# Editing a nanobody against a PRC-barrel domain-containing protein

Our target was a PRC-barrel domain-containing protein from unclassified Candidatus Rokubacteria.

Target sequence: MMVVDSGDTVVGNVTGFTFDGSQRVLPAVVLERNGQRVGLLVHPDRFEGSGPSLAYESLDCTGQAWLNGPFVTLILPGTIEGPGQTVYIPDLSATPGLVTAQSLLQMGRCFTFQFDVSPAVPALPLVDLDTVFTPPFRLK

Starting nanobody, numbered sequentially along the chain: EVQLVESGGGVVQPGGSLRLSCVASRITSRLLFMAWYRQTPGNQRDWLATIRNNGKTEYADSVKGRFTVSRDNAKNTVYLQMNSLRPEDTALYYCRDELNNYWGQGTLVTVSS

Structure prediction before any mutation:
Amino acid sequence: MMVVDSGDTVVGNVTGFTFDGSQRVLPAVVLERNGQRVGLLVHPDRFEGSGPSLAYESLDCTGQAWLNGPFVTLILPGTIEGPGQTVYIPDLSATPGLVTAQSLLQMGRCFTFQFDVSPAVPALPLVDLDTVFTPPFRLK
Amino acid sequence: EVQLVESGGGVVQPGGSLRLSCVASRITSRLLFMAWYRQTPGNQRDWLATIRNNGKTEYADSVKGRFTVSRDNAKNTVYLQMNSLRPEDTALYYCRDELNNYWGQGTLVTVSS
């Protein structure tokens, strides 16, 4: 069983299902891209990531984005942000450290406040999902 | 593994009040940036309110003045006090850890005469 887009492009094999509060069942897939495996949930019209929110040292959610651990090596948690559904993944080549963040990007909204991220690694952009897939999505 | 558990939902008449609770199962959550959302069938989850580790709160315009978010760090709990409830407030209510992207299972609020 797999998820496909409107043009029958394969998104990935279904690895499980998640029940949402509207009694809708959402398929989970592992997207393989550039040698990376990322777990995603698929809505009829969009994707949902399982990763933490993007944290920034700036006051306005600009510059280098950071992700809070723990970090998983087999299937990476993806964070989806931006109008093109950009997937961000942790840079597993970086040594985790402490970052004092000044802003947090959550579902397109930037929140300004100070908090520590530990362990933190850089967030790397992997793919803009809107350039690869076209909704609606369906099971096949 | 962190679990968030909502409670306090129920049936209430218009104009009534309810207090929802959200308890984190593990102290490691620290509740740095917590939020409340609600969802009606067939719709996306709507953001309602946020509370940060410094006590700062924010509210969606639709609930400002009627809902109050608060926290009790000793109980590792976040609350949503809902006053002046209306039939359109009927929904499944979720808490979320905004930093780590954890959702609770939800608690149902029904406002009906």
């Amino acid at each position: 069983m797999m998820v496909v887009d409107s043009g029958d492009t394969v998104v990935g094999n279904v690895t499980g299902f998640t029940f949402d509060g509207s009694q809708r069942v959402l398929p989970a897939v592992v997207l393989e891209r550039n040698g990376q495996r990322v777990g995603l949930l698929v809505h009829p019209d969009r994707f949902e990531g399982s990763g933490p929110s993007l944290a920034y040292e700036s006051l306005d959610c600009t510059g280098q984005a950071w992700l809070n651990g723990p970090f998983v090596t087999l299937i990476l948690p993806g964070t989806i942000e931006g109008p093109g559904q950009t997937v961000y993944i942790p840079d597993l080549s970086a040594t985790p450290g402490l970052v004092t963040a000044q802003s947090l990007l959550q579902m397109g909204r930037c929140f300004t406040f100070q908090f520590d991220v530990s362990p933190a690694v850089p967030a790397l952009p992997l793919v803009d999902l809107d350039t690869v897939f076209t909704p609606p999505f369906r099971l096949k | 593994e962190v679990q968030l558990v909502e409670s306090g939902g129920g049936v209430v008449q218009p104009g009534g009040s309810l207090r929802l609770s959200c308890v984190a199962s593990r102290i490691t959550s620290r509740l740095l940036f917590m939020a409340w959302y609600r969802q009606t069938p067939g719709n996306q989850r709507d953001w309602l309110a946020t509370i940060r580790n410094n006590g700062k709160t924010e509210y969606a315009d639709s609930v400002k003045g009627r809902f109050t978010v608060s926290r009790d760090n000793a109980k590792n709990t976040v609350y949503l006090q809902m006053n002046s409830l209306r039939p359109e407030d009927t929904a499944l209510y979720y808490c979320r850890d905004e930093l780590n992207n954890y959702w609770g299972q939800g608690t149902l609020v029904t406002v009906s005469s």

Every structure and binding effect here was computed, and none was measured.

## Step 1: L to K at position 32

Relative to the starting design, L to K at position 32 weakened the predicted association. This CDR1 leucine had only grazed the target's F113, and the lysine variant could not be placed reliably. Perhaps a charge suited that aromatic neighbourhood poorly. Leucine stayed.

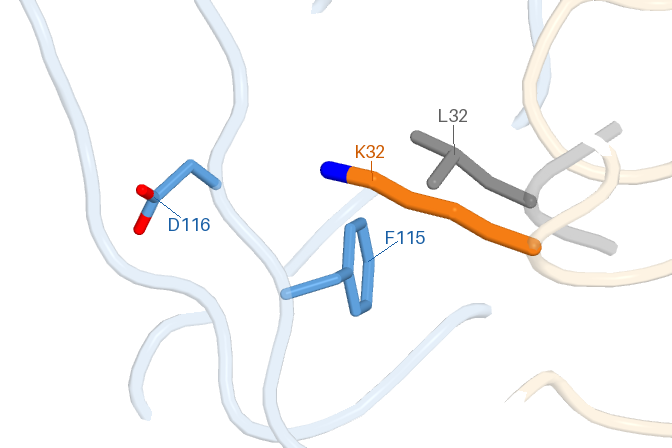
L to K at position 32, with the old side chain gray, the new one orange, and target F115 and D116 blue. The close-ups each come from a single predicted structure, whose polar contacts are dashed; the text follows the consensus of the predictions, so the two can differ.

## Step 2: L to Y at position 99

L to Y at position 99 was expected to lower affinity. In CDR3, L99 had made a backbone-to-backbone hydrogen bond with target S53 and rested against target F115. Tyrosine gave no dependable pose, possibly because its rigid ring was too bulky, and was dropped.

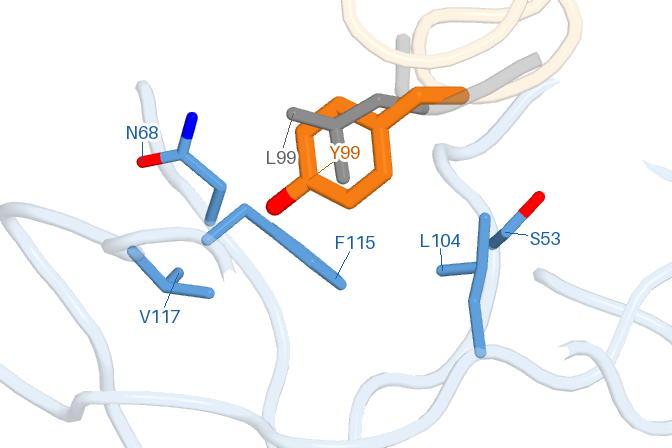
L to Y at position 99, with target S53, N68, L104, F115 and V117.

## Step 3: N to L at position 101

Built into the working design, N to L at position 101 loosened predicted binding. This CDR3 asparagine had hydrogen-bonded to the target backbone at G49 and G51. A leucine side chain cannot do that, which may explain why the pose became uncertain. Asparagine remained.

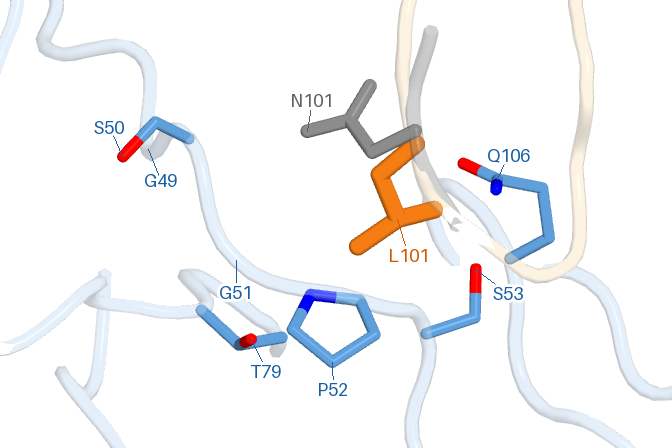
N to L at position 101, overlaid on the earlier pose, with target G49 through S53, T79 and Q106.

## Step 4: R to F at position 52

The variant with R to F at position 52 was predicted to bind better, and became the working design. In CDR2, phenylalanine kept arginine's packing against target F111 and F113 but gave up a hydrogen bond to the target's T112 backbone. Binder N53 and N54 also settled onto F113. Removing a long, charged side chain may have let this loop sit better on the aromatic patch.

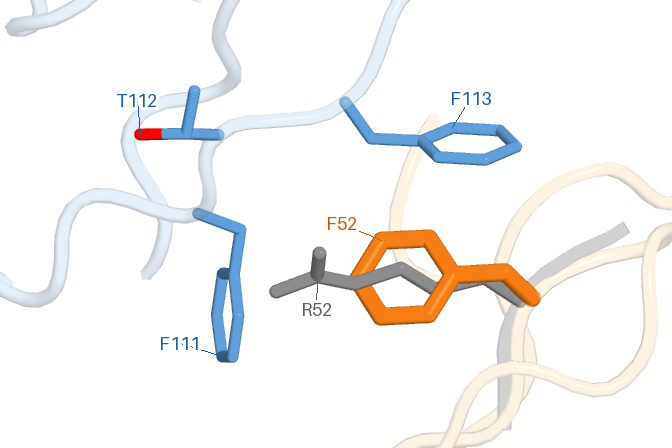
R to F at position 52, with target F111, T112 and F113.

## Step 5: N to E at position 54

N to E at position 54 weakened the modelled association and was discarded. Asparagine had leaned on target F113, whereas glutamate found no lasting partner, and binder N53 lost that ring too. A carboxylate was probably unwelcome beside this nonpolar surface.

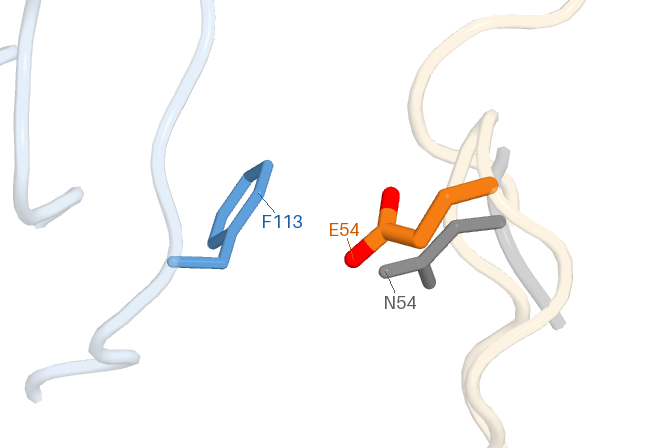
N to E at position 54, with target F113.

## Step 6: L to Y at position 32

L to Y at position 32 was expected to raise affinity, and was carried forward. By now leucine lay against target F115. Tyrosine reached both F113 and F115 and hydrogen-bonded to the target's D116 backbone, suggesting that a larger ring with a polar tip made fuller use of this surface.

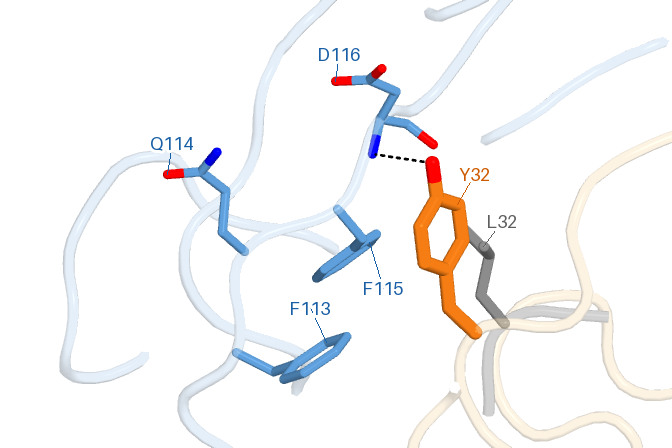
L to Y at position 32, with target F113 through D116.

## Step 7: N to Q at position 101

Introduced into the working design, N to Q at position 101 greatly loosened predicted binding. Hydrogen bonds to the target backbone at G49, S50 and G51 gave way to one with S53, and the binder shifted. Even one extra methylene seemed too much for this loop, so asparagine stayed.

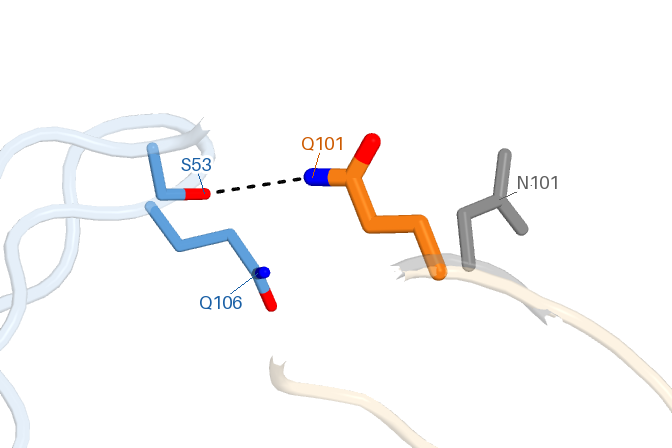
N to Q at position 101, with the old binder overlaid on the new pose beside target S53 and Q106.

## Step 8: E to Q at position 98

The variant with E to Q at position 98 was computed to bind better, and was kept. This CDR3 residue retained its backbone hydrogen bonds to target S53 and Q106 and added a side-chain bond to Q106, as did framework Y37. An amide can donate as well as accept hydrogen bonds, which plausibly helped.

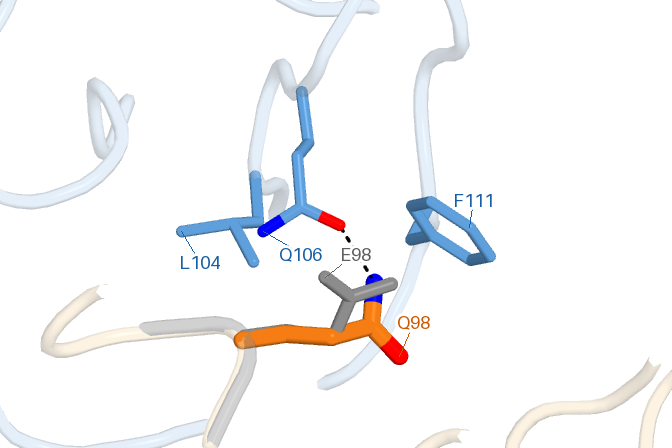
E to Q at position 98, with target L104, Q106 and F111.

## Step 9: Y to F at position 32, R to I at 96, Q to M at 98

Together, Y to F at position 32, R to I at 96 and Q to M at 98 strengthened the predicted association, and all were retained. F32 lost tyrosine's hold on target F115 and D116, and both new CDR3 side chains gave up hydrogen bonds to target Q106. M98, however, spread across target L104, Q106 and F111. Nonpolar packing may have outweighed the losses, but no single edit could take the credit.

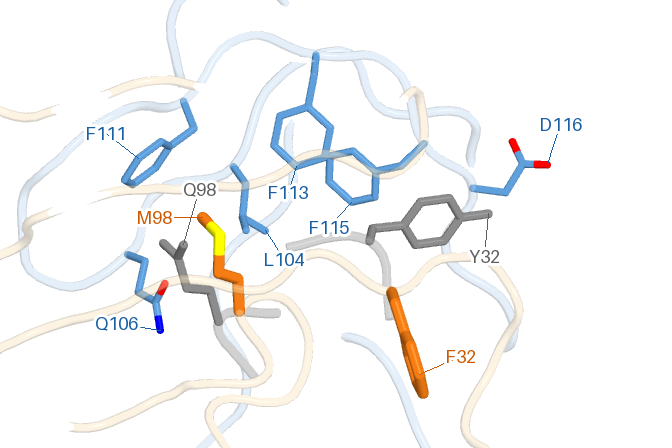
Q to M at position 98 and Y to F at 32, with target L104, Q106, F111, F113, F115 and D116.

## Step 10: M to E at position 98

M to E at position 98 was expected to leave affinity roughly intact. Glutamate lost target L104 but kept the contacts with S53, Q106 and F111. Binder F33 picked up L104, perhaps compensating. The working design kept methionine.

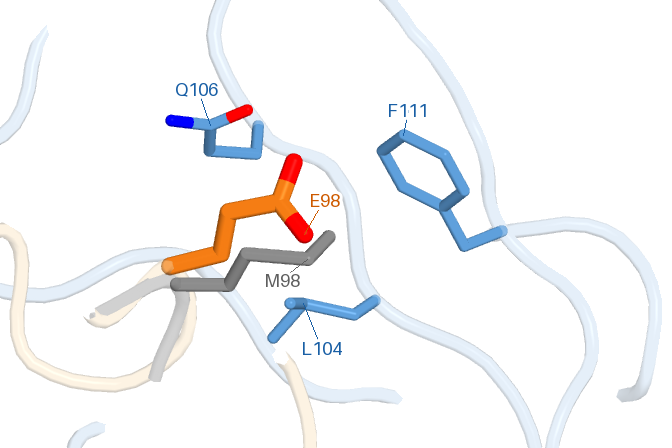
M to E at position 98, with target L104, Q106 and F111.

## Step 11: F to S at position 52

In the working design, F to S at position 52 roughly preserved predicted binding. Serine lost the contact with target F113, while binder F33 and T50 gained target F111. So the earlier benefit here may have come mostly from removing arginine. Phenylalanine stayed.

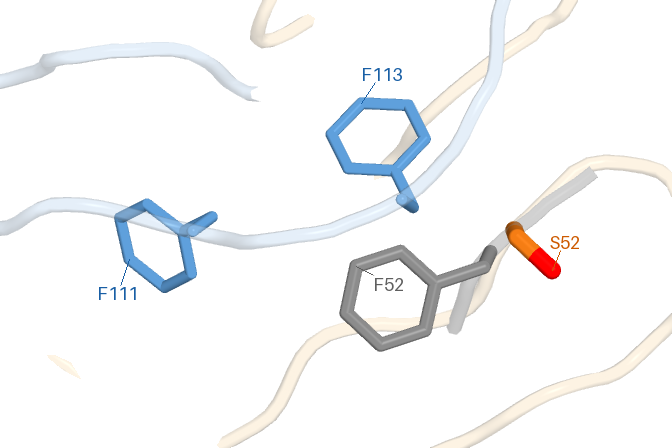
F to S at position 52, with target F111 and F113.

## Step 12: F to Y at position 32, M to Q at 98, L to M at 99

The variant combining F to Y at position 32, M to Q at 98 and L to M at 99 was predicted to bind better, and became the working design. Y32 regained target F115 and D116, and Q98 again hydrogen-bonded to target Q106. M99 kept leucine's contacts with target S53 and N68 and also reached F115 and V117. Its flexibility may have helped, though the edits were not tested separately.

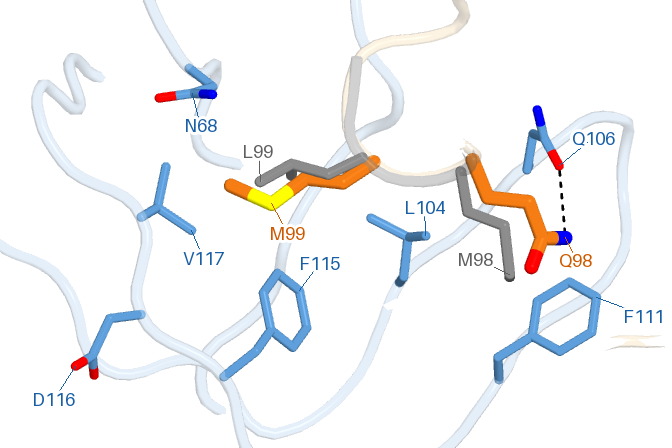
L to M at position 99 and M to Q at 98, with target N68, L104, Q106, F111 and F115 through V117.

## Step 13: N to M at position 54

N to M at position 54 sharply weakened the modelled association and was dropped. Like glutamate, methionine lost asparagine's contact with target F113. Charge alone therefore could not explain both results, and a compact side chain seemed to matter.

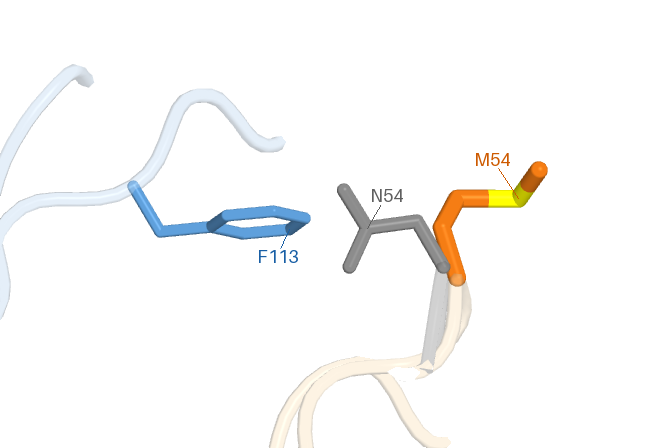
N to M at position 54, with target F113.

## Step 14: T to M at position 50, N to I at 53, N to M at 54

T to M at position 50, N to I at 53 and N to M at 54 were expected to lower affinity greatly, and none was kept. The original CDR2 residues had covered target F111 and F113, while the variant had no trustworthy pose to interpret. M54 had already been harmful alone, leaving the other edits' effects unclear.

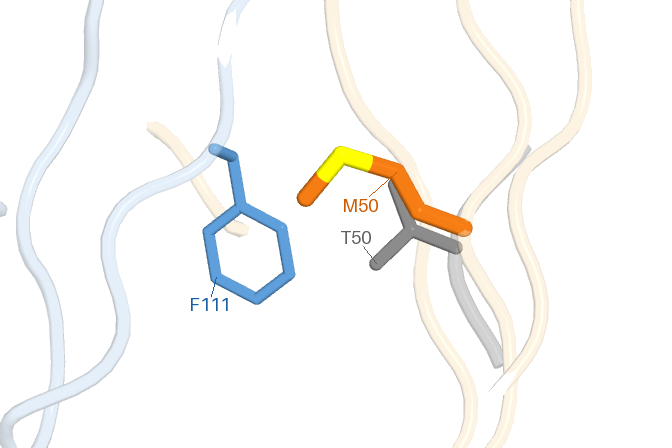
T to M at position 50, with target F111.

## Step 15: Y to G at position 32, T to I at 50, N to W at 100

Built into the working design, Y to G at position 32, T to I at 50 and N to W at 100 severely loosened predicted binding, and were discarded. G32 lost target F115 and D116, while I50 still met target F111. In CDR3, W100 traded a hydrogen bond to target N68 for glancing contacts. Either loss could have contributed.

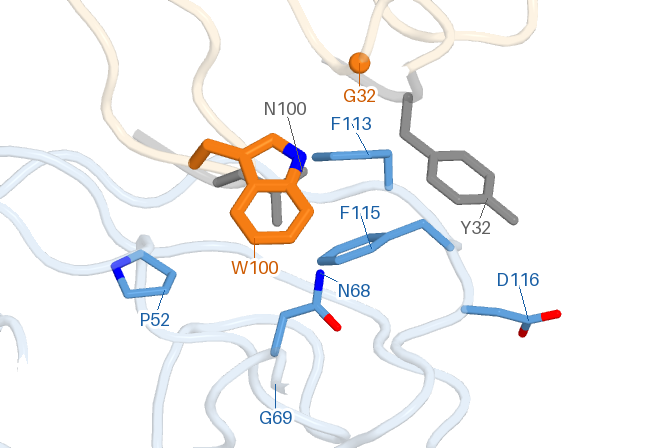
N to W at position 100 and Y to G at 32, with target P52, N68, G69, F113, F115 and D116.

## The final design and what this target wanted

The best design came from step 12, carried Y32, F52, I96, Q98 and M99, and was predicted to bind far better than the start, with a confidently modelled interface.

Final sequence: EVQLVESGGGVVQPGGSLRLSCVASRITSRLYFMAWYRQTPGNQRDWLATIFNNGKTEYADSVKGRFTVSRDNAKNTVYLQMNSLRPEDTALYYCIDQMNNYWGQGTLVTVSS

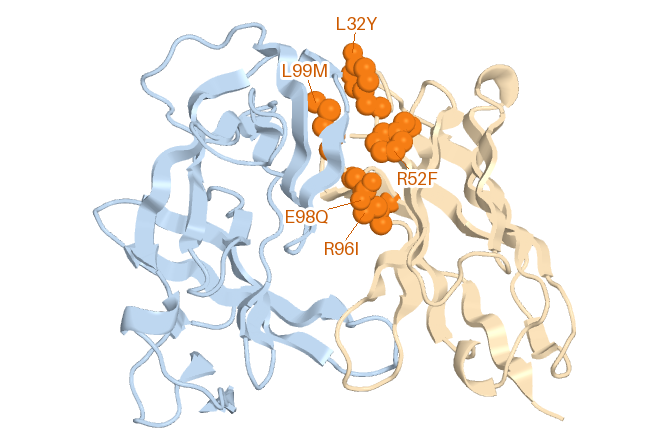
The final complex, with the target pale blue, the binder pale orange and the changed side chains as orange spheres.

So what did the predictions favor? They favored covering the target's F111, F113 and F115 with uncharged binder residues: tyrosine at 32, the unchanged F33, phenylalanine or serine at 52, and a flexible, nonpolar side chain at 99. Glutamine at 98 suited target Q106, although that position tolerated alternatives. Compact asparagines were preferred at 54 against target F113, at 101 against the target's loop backbone and, less certainly, at 100 beside target N68. They argued against lysine at 32, arginine at 52, tyrosine at 99, and longer or greasier replacements at 54 and 101.